The target is a xylose isomerase-like TIM barrel domain-containing protein from a Clostridia bacterium.

Target sequence: MSYEDQRKSVIDTLSEASKIVENAGITLILEPLNSLVNIAHKGHKGCFLNSAREGAKIIREINHKSIQLLFDIYHMQIMEGNVLSTIENNIDIISHIEGAGVPGRHELWMGELNYSNIIKRINELGYKEYFGLEYLPTVDSEKSLEMTKELLSC

Starting nanobody (VHH), numbered sequentially along the chain: QVQLQESGGGLVQAGGSLRLSCAAAGRTDDLAIMGWFRQAPGKEREFVGTMNLRNGNTYYADSVKGRFIISRDNAKNTVYLQMNSLKPEDTAVYYCAALDLNVRRGSLAVYWGQGTQVTVSS

This is the structural model for those sequences.
């Protein structure tokens, strides 16, 4: 199946689904994933949607309030970079942001990304939706998850 | 996969009632929403109503609100559309739709039935 055939299929399916969910209290979240890292839990080789830029185009083409973008900073740093600019340009359709360190998909303080600055900018944009952490802990996983839950509920 | 089979359509006089059924078969465990759409000759398919299968909430188009009621059986594999106070404007092919949301697979699928004719005579 060609890229254009897959793209059309995704748009058609999401468009039909949006009509079904629009008054049912469900928001459908589209998540672009990285297709370059071939390690379990760190990449998704062969996935169709691997670009937030393309995901945003699809969402805007559908133009339905019940279809929103999940921006996963880990995946999109791998695929596109330019993370802050992409978030700024698409903040109106982003309802979930997720993060992890790059490389390695570990805690936010690990790797090449300045998450202190990223989080500050996201707050300045007035983002009040979900911010999640999906990462492979380097410390006790239950404690790491509990801290994550408290951070996100603020 | 999921197969939807509508039944209960027919001819009824204005002011009358009719109950449509939609039975879902196959892999139904992840169905999140079931609902009804209709299409009159020469018109686009329009929303009638839906039920969120996870919490039981129902939602209706303004044109049918108060006259149509969506319900389900205890197994949650069949939904019904009770149509009361029928008007000639309700004449259409009624389609059942279902949304399958499989969180484990990260997939989304929409299923449609073949439709059942409802004709309301004046």
């Amino acid at each position: 199946m060609s890229y254009e055939d897959q793209r059309k299929s995704v748009i058609d399916t999401l468009s039909e689904a949006s009509k079904i969910v629009e008054n049912a209290g469900i928001t459908l979240i589209l998540e672009p994933l990285n297709s370059l890292v071939n390690i379990a839990h760190k990449g998704h080789k062969g996935c169709f949607l691997n670009s937030a830029r393309e995901g945003a185009k699809i969402i805007r083409e559908i133009n339905h309030k019940s279809i929103q973008l999940l921006f996963d900073i880990y995946h999109m740093q791998i695929m596109e970079g330019n993370v802050l600019s992409t978030i700024e340009n698409n903040i109106d359709i982003i309802s979930h942001i997720e993060g992890a360190g790059v490389p390695g998909r570990h805690e936010l303080w690990m790797g090449e990304l300045n998450y202190s600055n990223i989080i500050k900018r996201i707050n300045e944009l007035g983002y009040k939706e979900y911010f999640g952490l999906e990462y492979l802990p380097t410390v006790d996983s239950e404690k790491s998850l509990e801290m994550t839950k408290e951070l996100l509920s603020c | 996969q999921v197969q939807l089979q509508e039944s209960g359509g027919g001819l009824v006089q204005a002011g009358g009632s009719l109950r449509l059924s939609c039975a879902a078969a196959g892999r139904t465990d992840d169905l999140a929403i079931m609902g009804w759409f209709r299409q009159a000759p020469g018109k686009e398919r329009e929303f009638v109503g839906t039920m969120n299968l996870r919490n039981g909430n129902t939602y209706y188009a303004d044109s049918v609100k108060g006259r149509f009621i969506i319900s389900r059986d205890n197994a949650k594999n069949t939904v019904y559309l009770q149509m009361n106070s029928l008007k000639p404007e309700d004449t259409a092919v009624y389609y059942c739709a279902a949304l399958d949301l499989n969180v484990r697979r990260g997939s989304l699928a929409v299923y449609w039935g073949q439709g059942t004719q409802v004709t309301v005579s004046s």

All structures and changes in binding described here were predicted by computer, and none was measured.

## Candidate 1: I33T

I33T, in the binder's CDR1, ranked lower than the starting design. I33 had rested against a hydrophobic patch formed by target residues I20, V21, A24 and I26. Threonine keeps the branched shape but is smaller and carries a hydroxyl, which probably suited these nonpolar neighbors poorly. The candidate could not be placed reliably on the target, so its contacts are unknown.

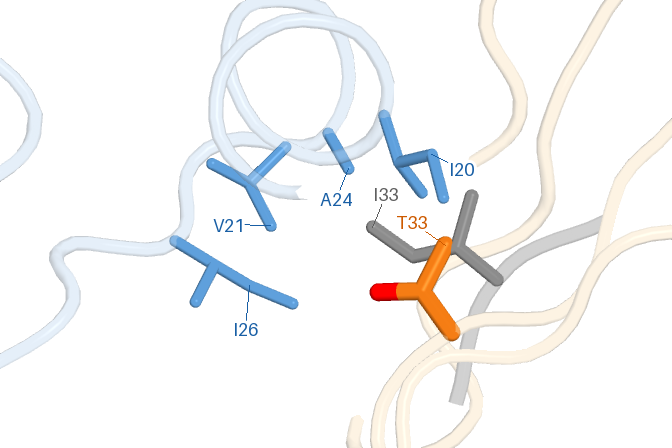
I33T beside target I20, V21, A24 and I26, with the old side chain in gray, the new one in orange and the target's residues in blue. The close-ups each come from a single predicted structure, whose polar contacts are dashed; some don't hold up in repeat predictions, and the text doesn't count them.

## Candidate 2: I33Y

With I33Y, predicted affinity was lower, and again no dependable binding mode emerged. Tyrosine offers plenty of nonpolar surface, but its long, rigid ring may not have fitted where isoleucine sat. Together with the threonine result, this suggested a preference for a compact aliphatic side chain.

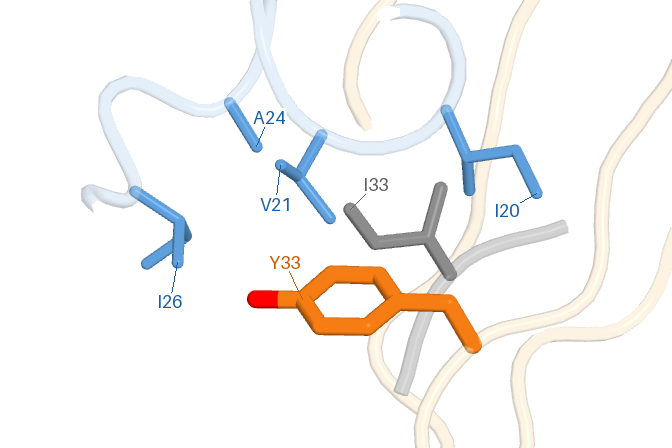
I33Y with target residues I20, V21, A24 and I26.

## Candidate 3: V110Y

The CDR3 substitution V110Y ranked below the parent, still the starting design. V110 had lain against E16, A17 and I20 on a target helix. Alanine leaves a shallow recess on a helix that a valine can cover, and tyrosine was plausibly too large for it. The predicted complex was too uncertain to confirm a clash.

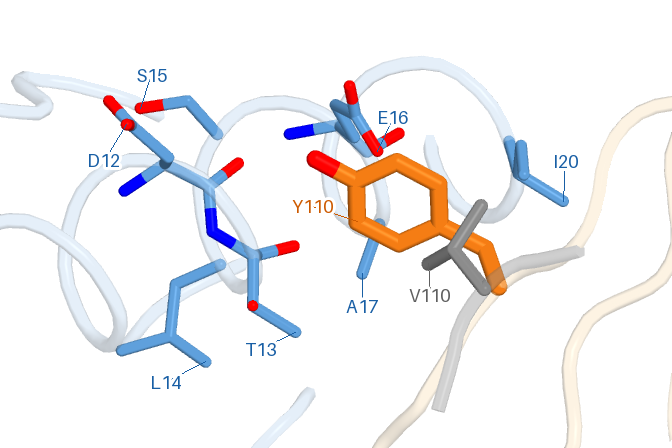
V110Y laid onto the earlier design's pose, near target T13, E16, A17 and I20.

## Candidate 4: T50V/D100E/V103I/R105G

T50V/D100E/V103I/R105G ranked higher and became the parent. In CDR2, T50 had grazed target I20 and A24, while V50 brushed only A24. The CDR3 positions 100, 103 and 105 made no lasting contact with the target before or after. The contacts therefore did not explain the gain, and no single substitution could be credited.

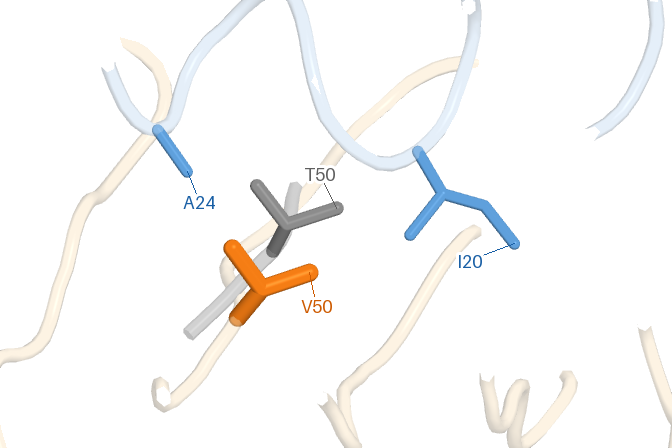
T50V next to target I20 and A24.

## Candidate 5: L101F

Predicted affinity was higher with L101F, which was carried forward. L101 in CDR3 had only skimmed L28, on a target strand, whereas the larger phenylalanine settled against it.

The binder also shifted. Its Y59 gained contact with target I26, L99 with L28 and L108 with V10, while I33 loosened its hold on I20 and Y59 left N23. Fuller coverage of the target's hydrophobic side chains was a likely source of the gain.

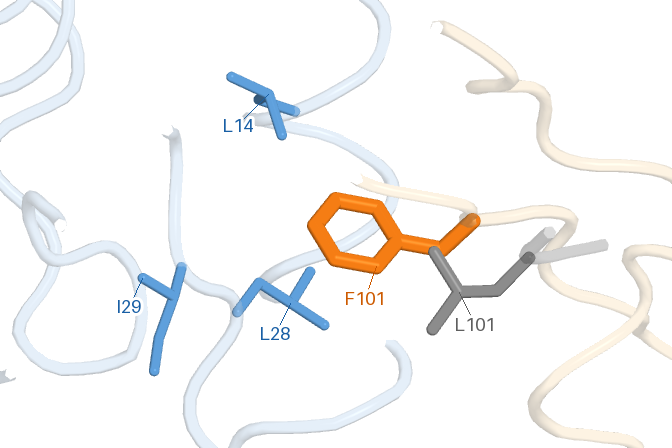
L101F among target residues L14, L28 and I29.

## Candidate 6: N102R

N102R, also in CDR3, ranked lower than the parent. Neither asparagine nor arginine held a steady contact with the target, so the new charge had no partner there. The binder moved, bringing its L108 onto target A17 but giving up the recently gained contacts of Y59 with I26, L99 with L28 and L108 with V10. The cost seemed to come indirectly, through that movement.

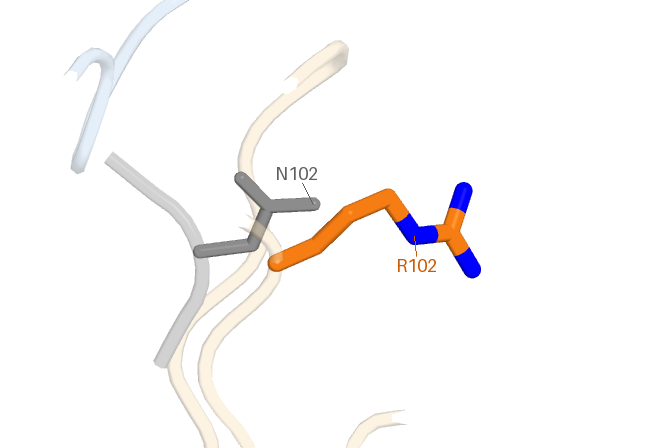
N102R, with no target residue close enough to be drawn.

## Candidate 7: I33V/V50T/F101L

For I33V/V50T/F101L, predicted affinity came out lower. V33 sat against target I20 and A24, where the parent's I33 had only lightly touched I20, V21 and I26. T50 remained at the fringe of the interface, and L101 still met target L28.

As in candidate 6, the binder shifted and lost the contacts of its Y59 with I26, L99 with L28 and L108 with V10. Y59 moved to target N23 and L108 to A17. That rearrangement may have mattered, but the loss could not be assigned to one substitution.

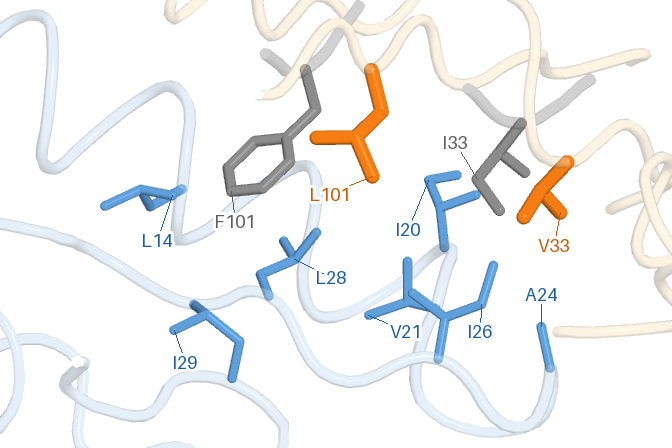
I33V and F101L with target residues including I20, A24, I26 and L28.

## Candidate 8: L108V

L108V, in CDR3, ranked below the parent. Leucine had spanned V10, T13 and L14 on the target helix, and the shorter valine kept T13 and L14 but no longer reached V10. Binder I103 and G105 gained backbone hydrogen bonds with target E31, which apparently did not make up for the reduced packing.

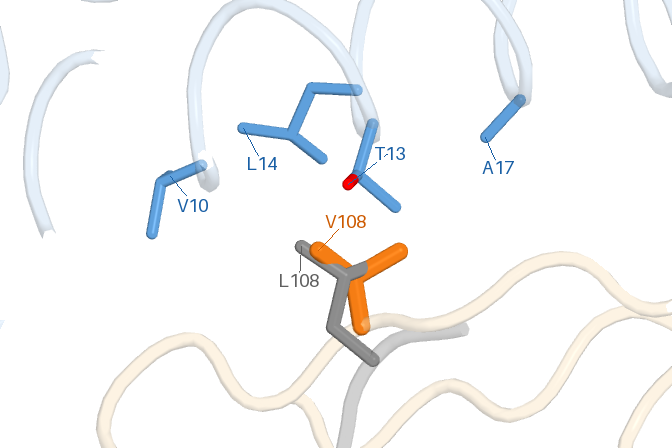
L108V facing target V10, T13, L14 and A17.

## Candidate 9: L108I

Predicted affinity was lower with L108I. Like valine, isoleucine touched target T13 and L14 but missed V10, and the binder's framework residue W112 also lost contact with target I20. Since isoleucine and leucine are the same size, shape was the likelier issue. In this parent, a side chain branching close to the backbone seemed unable to reach as far along the helix.

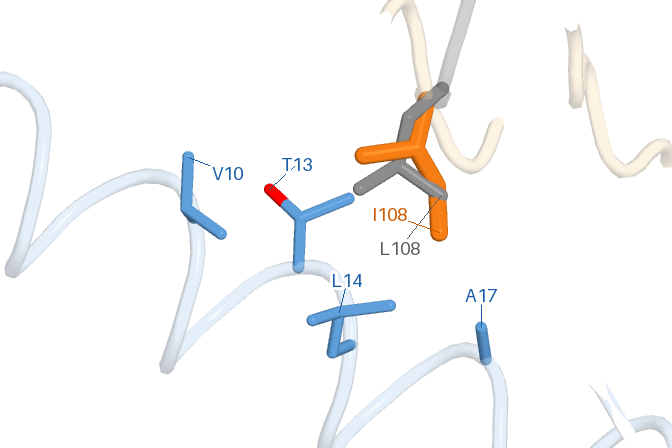
L108I facing target V10, T13, L14 and A17.

## Candidate 10: N52D/F101L/N102R

N52D/F101L/N102R ranked higher and replaced candidate 5 as the parent. In CDR2, D52 lay against target I26, where the parent's N52 had made no steady contact. L101 moved from target L28 to I26 and formed a backbone hydrogen bond with I29.

R102, in place of an unengaged asparagine, lay along target I29 and L70 and made salt bridges with E31, E98 and E134. Arginine suits such a site, since its aliphatic stem can cover hydrophobic residues while its charged tip reaches the carboxylates. Elsewhere, binder I103 gained target L14 and L28, L99 traded L28 for I20, and L108 lost V10.

N102R alone had ranked lower, as had an earlier combination containing F101L. Their effects probably depended on how CDR3 was seated, and no candidate isolated the part played by N52D.

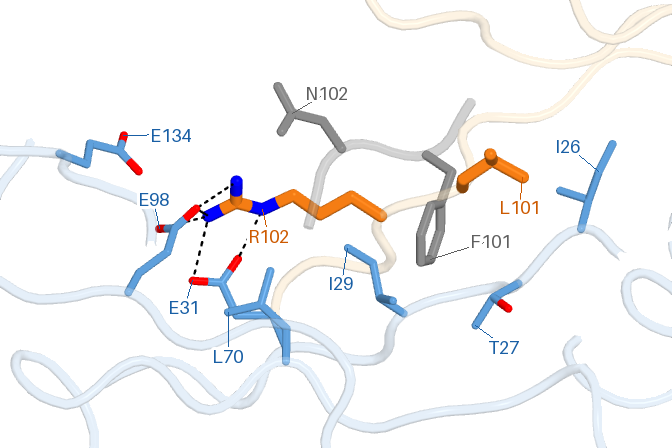
F101L and N102R, with the old binder laid onto the new pose, near target I26, I29, E31, L70, E98 and E134.

## Candidate 11: L99P

The CDR3 substitution L99P gave a lower predicted affinity. Proline touched target I20 just as leucine had, and binder Y59 even gained contact with N23, so the contacts did not account for the drop. Proline restricts the backbone and removes an amide hydrogen, which may have disturbed the base of the loop.

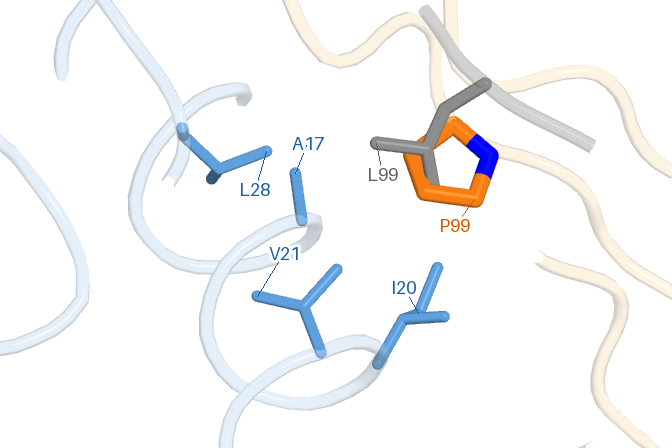
L99P near target A17, I20, V21 and L28.

## Candidate 12: L108V

Tried on the current parent, L108V ranked higher and was kept. Here leucine had touched only target T13 and L14, while valine also reached V10, although binder I103 lost contact with L28.

This reversed the result of candidate 8. In both comparisons, the residue that covered V10 along with T13 and L14 ranked higher. The best side chain at 108 thus seemed to depend on how the surrounding loop presented it to the helix.

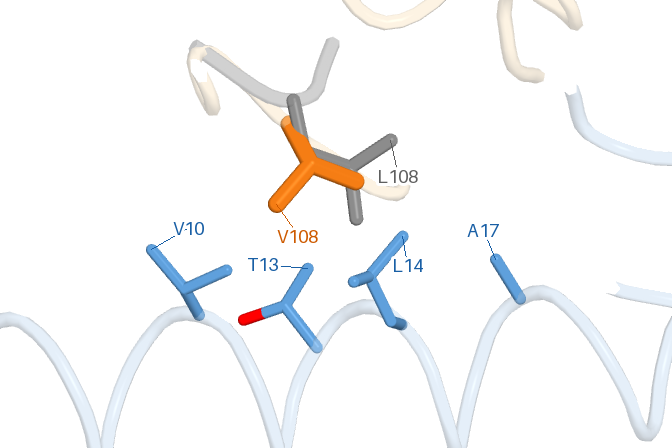
L108V against target V10, T13, L14 and A17.

## Candidate 13: R104T

With R104T, predicted affinity was far lower. R104 in CDR3 had formed a salt bridge with target E31, and the short, neutral threonine still touched E31 but could not pair with its charge. Binder I33 also lost target V21, and V110 lost I20. As this was the only substitution, the arginine appeared important both for its salt bridge and for keeping the rest of the binder seated.

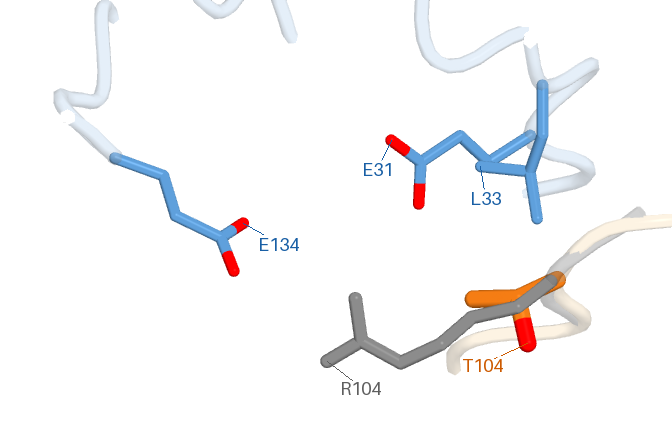
R104T with target E31, L33 and E134.

## Candidate 14: I33D/L101P/R102N/R104Y

I33D/L101P/R102N/R104Y ranked far below the parent, and no trustworthy complex was predicted. I33D put a charge where isoleucine had met target V21 and I26. L101P replaced a residue that contacted target I26 and L28 and hydrogen-bonded to the I29 backbone, a pairing that proline could disrupt. R102N and R104Y removed the positive charges that had engaged target E31 and, in the case of R102, E98. Any of these could have contributed.

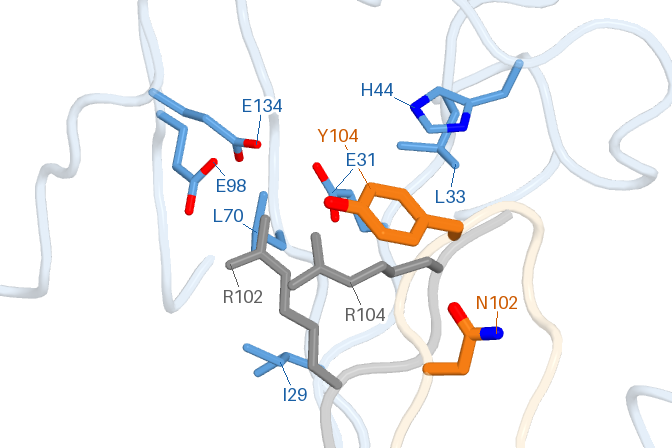
R102N and R104Y laid onto the earlier design's pose, near target I29, E31, L70, E98 and E134.

## Candidate 15: Y59N/L99G/G105V/G106V

Predicted affinity was much lower for Y59N/L99G/G105V/G106V. In CDR2, N59 exchanged tyrosine's contact with target A24 for a hydrogen bond to the N23 backbone. G99 gave up leucine's packing against A17 and I20. V105 lost the backbone hydrogen bonds that glycine had made with target E31 and L49, perhaps because valine cannot bend the chain as glycine does.

V106 met target V10 more firmly than glycine had, and binder V50 gained A24. However, binder I33 lost V21, and both D52 and L101 lost I26. The damage was widespread and could not be traced to one substitution.

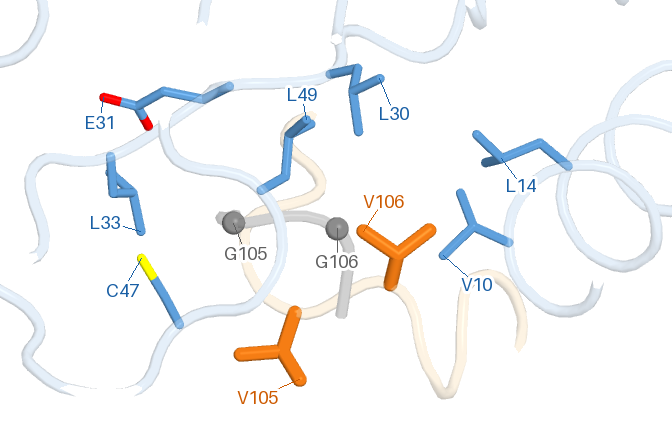
G105V and G106V near target V10, L30, E31 and L49.

## The final design

Candidate 12 was the best overall and ranked far higher than the starting design, with a confidently predicted interface. It carried T50V/N52D/D100E/N102R/V103I/R105G/L108V, with position 101 back at leucine.

Final sequence: QVQLQESGGGLVQAGGSLRLSCAAAGRTDDLAIMGWFRQAPGKEREFVGVMDLRNGNTYYADSVKGRFIISRDNAKNTVYLQMNSLKPEDTAVYYCAALELRIRGGSVAVYWGQGTQVTVSS

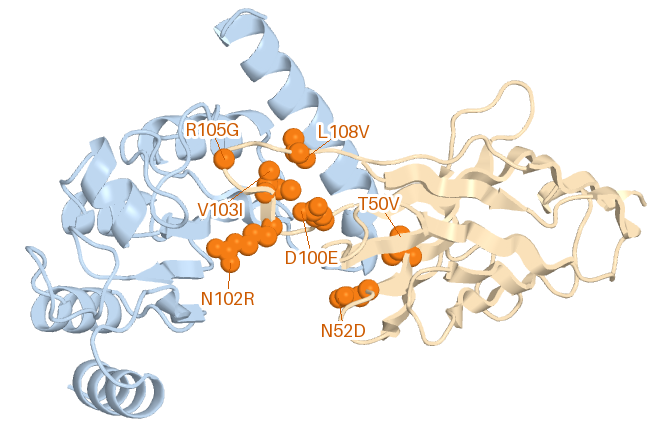
The whole final complex, with the target in pale blue, the binder in pale orange and the side chains that differ from the start as orange spheres.

## What the target wants

The predictions favored closely fitting hydrophobic side chains along the target helix from V10 to A24 and at neighboring I26. Binder I33 covered V21 and I26, L99 and V110 covered A17 and I20, and V108 covered V10, T13 and L14. Aromatic residues bordered these contacts, with binder F37 and W112 at I20, F47 at N23 and Y59 at A24. W112 also hydrogen-bonded to target E16.

They also favored a CDR3 that paired with the target's backbone and met its acidic residues with positive charge. Binder L101, I103 and G105 made backbone hydrogen bonds along target I29, E31 and L49, with aliphatic side chains at 101 and 103 and a flexible glycine at 105. R102 engaged target E31 and E98, and R104 engaged E31, with the clearest single-substitution evidence supporting R104.

On these predictions, the things to avoid were polar or bulky residues at binder position 33, a large aromatic at 110, proline at 99 and loss of the arginine at 104. The choices at 101, 102 and 108 appeared to depend on the rest of the binder, so they were worth retesting whenever CDR3 settled differently.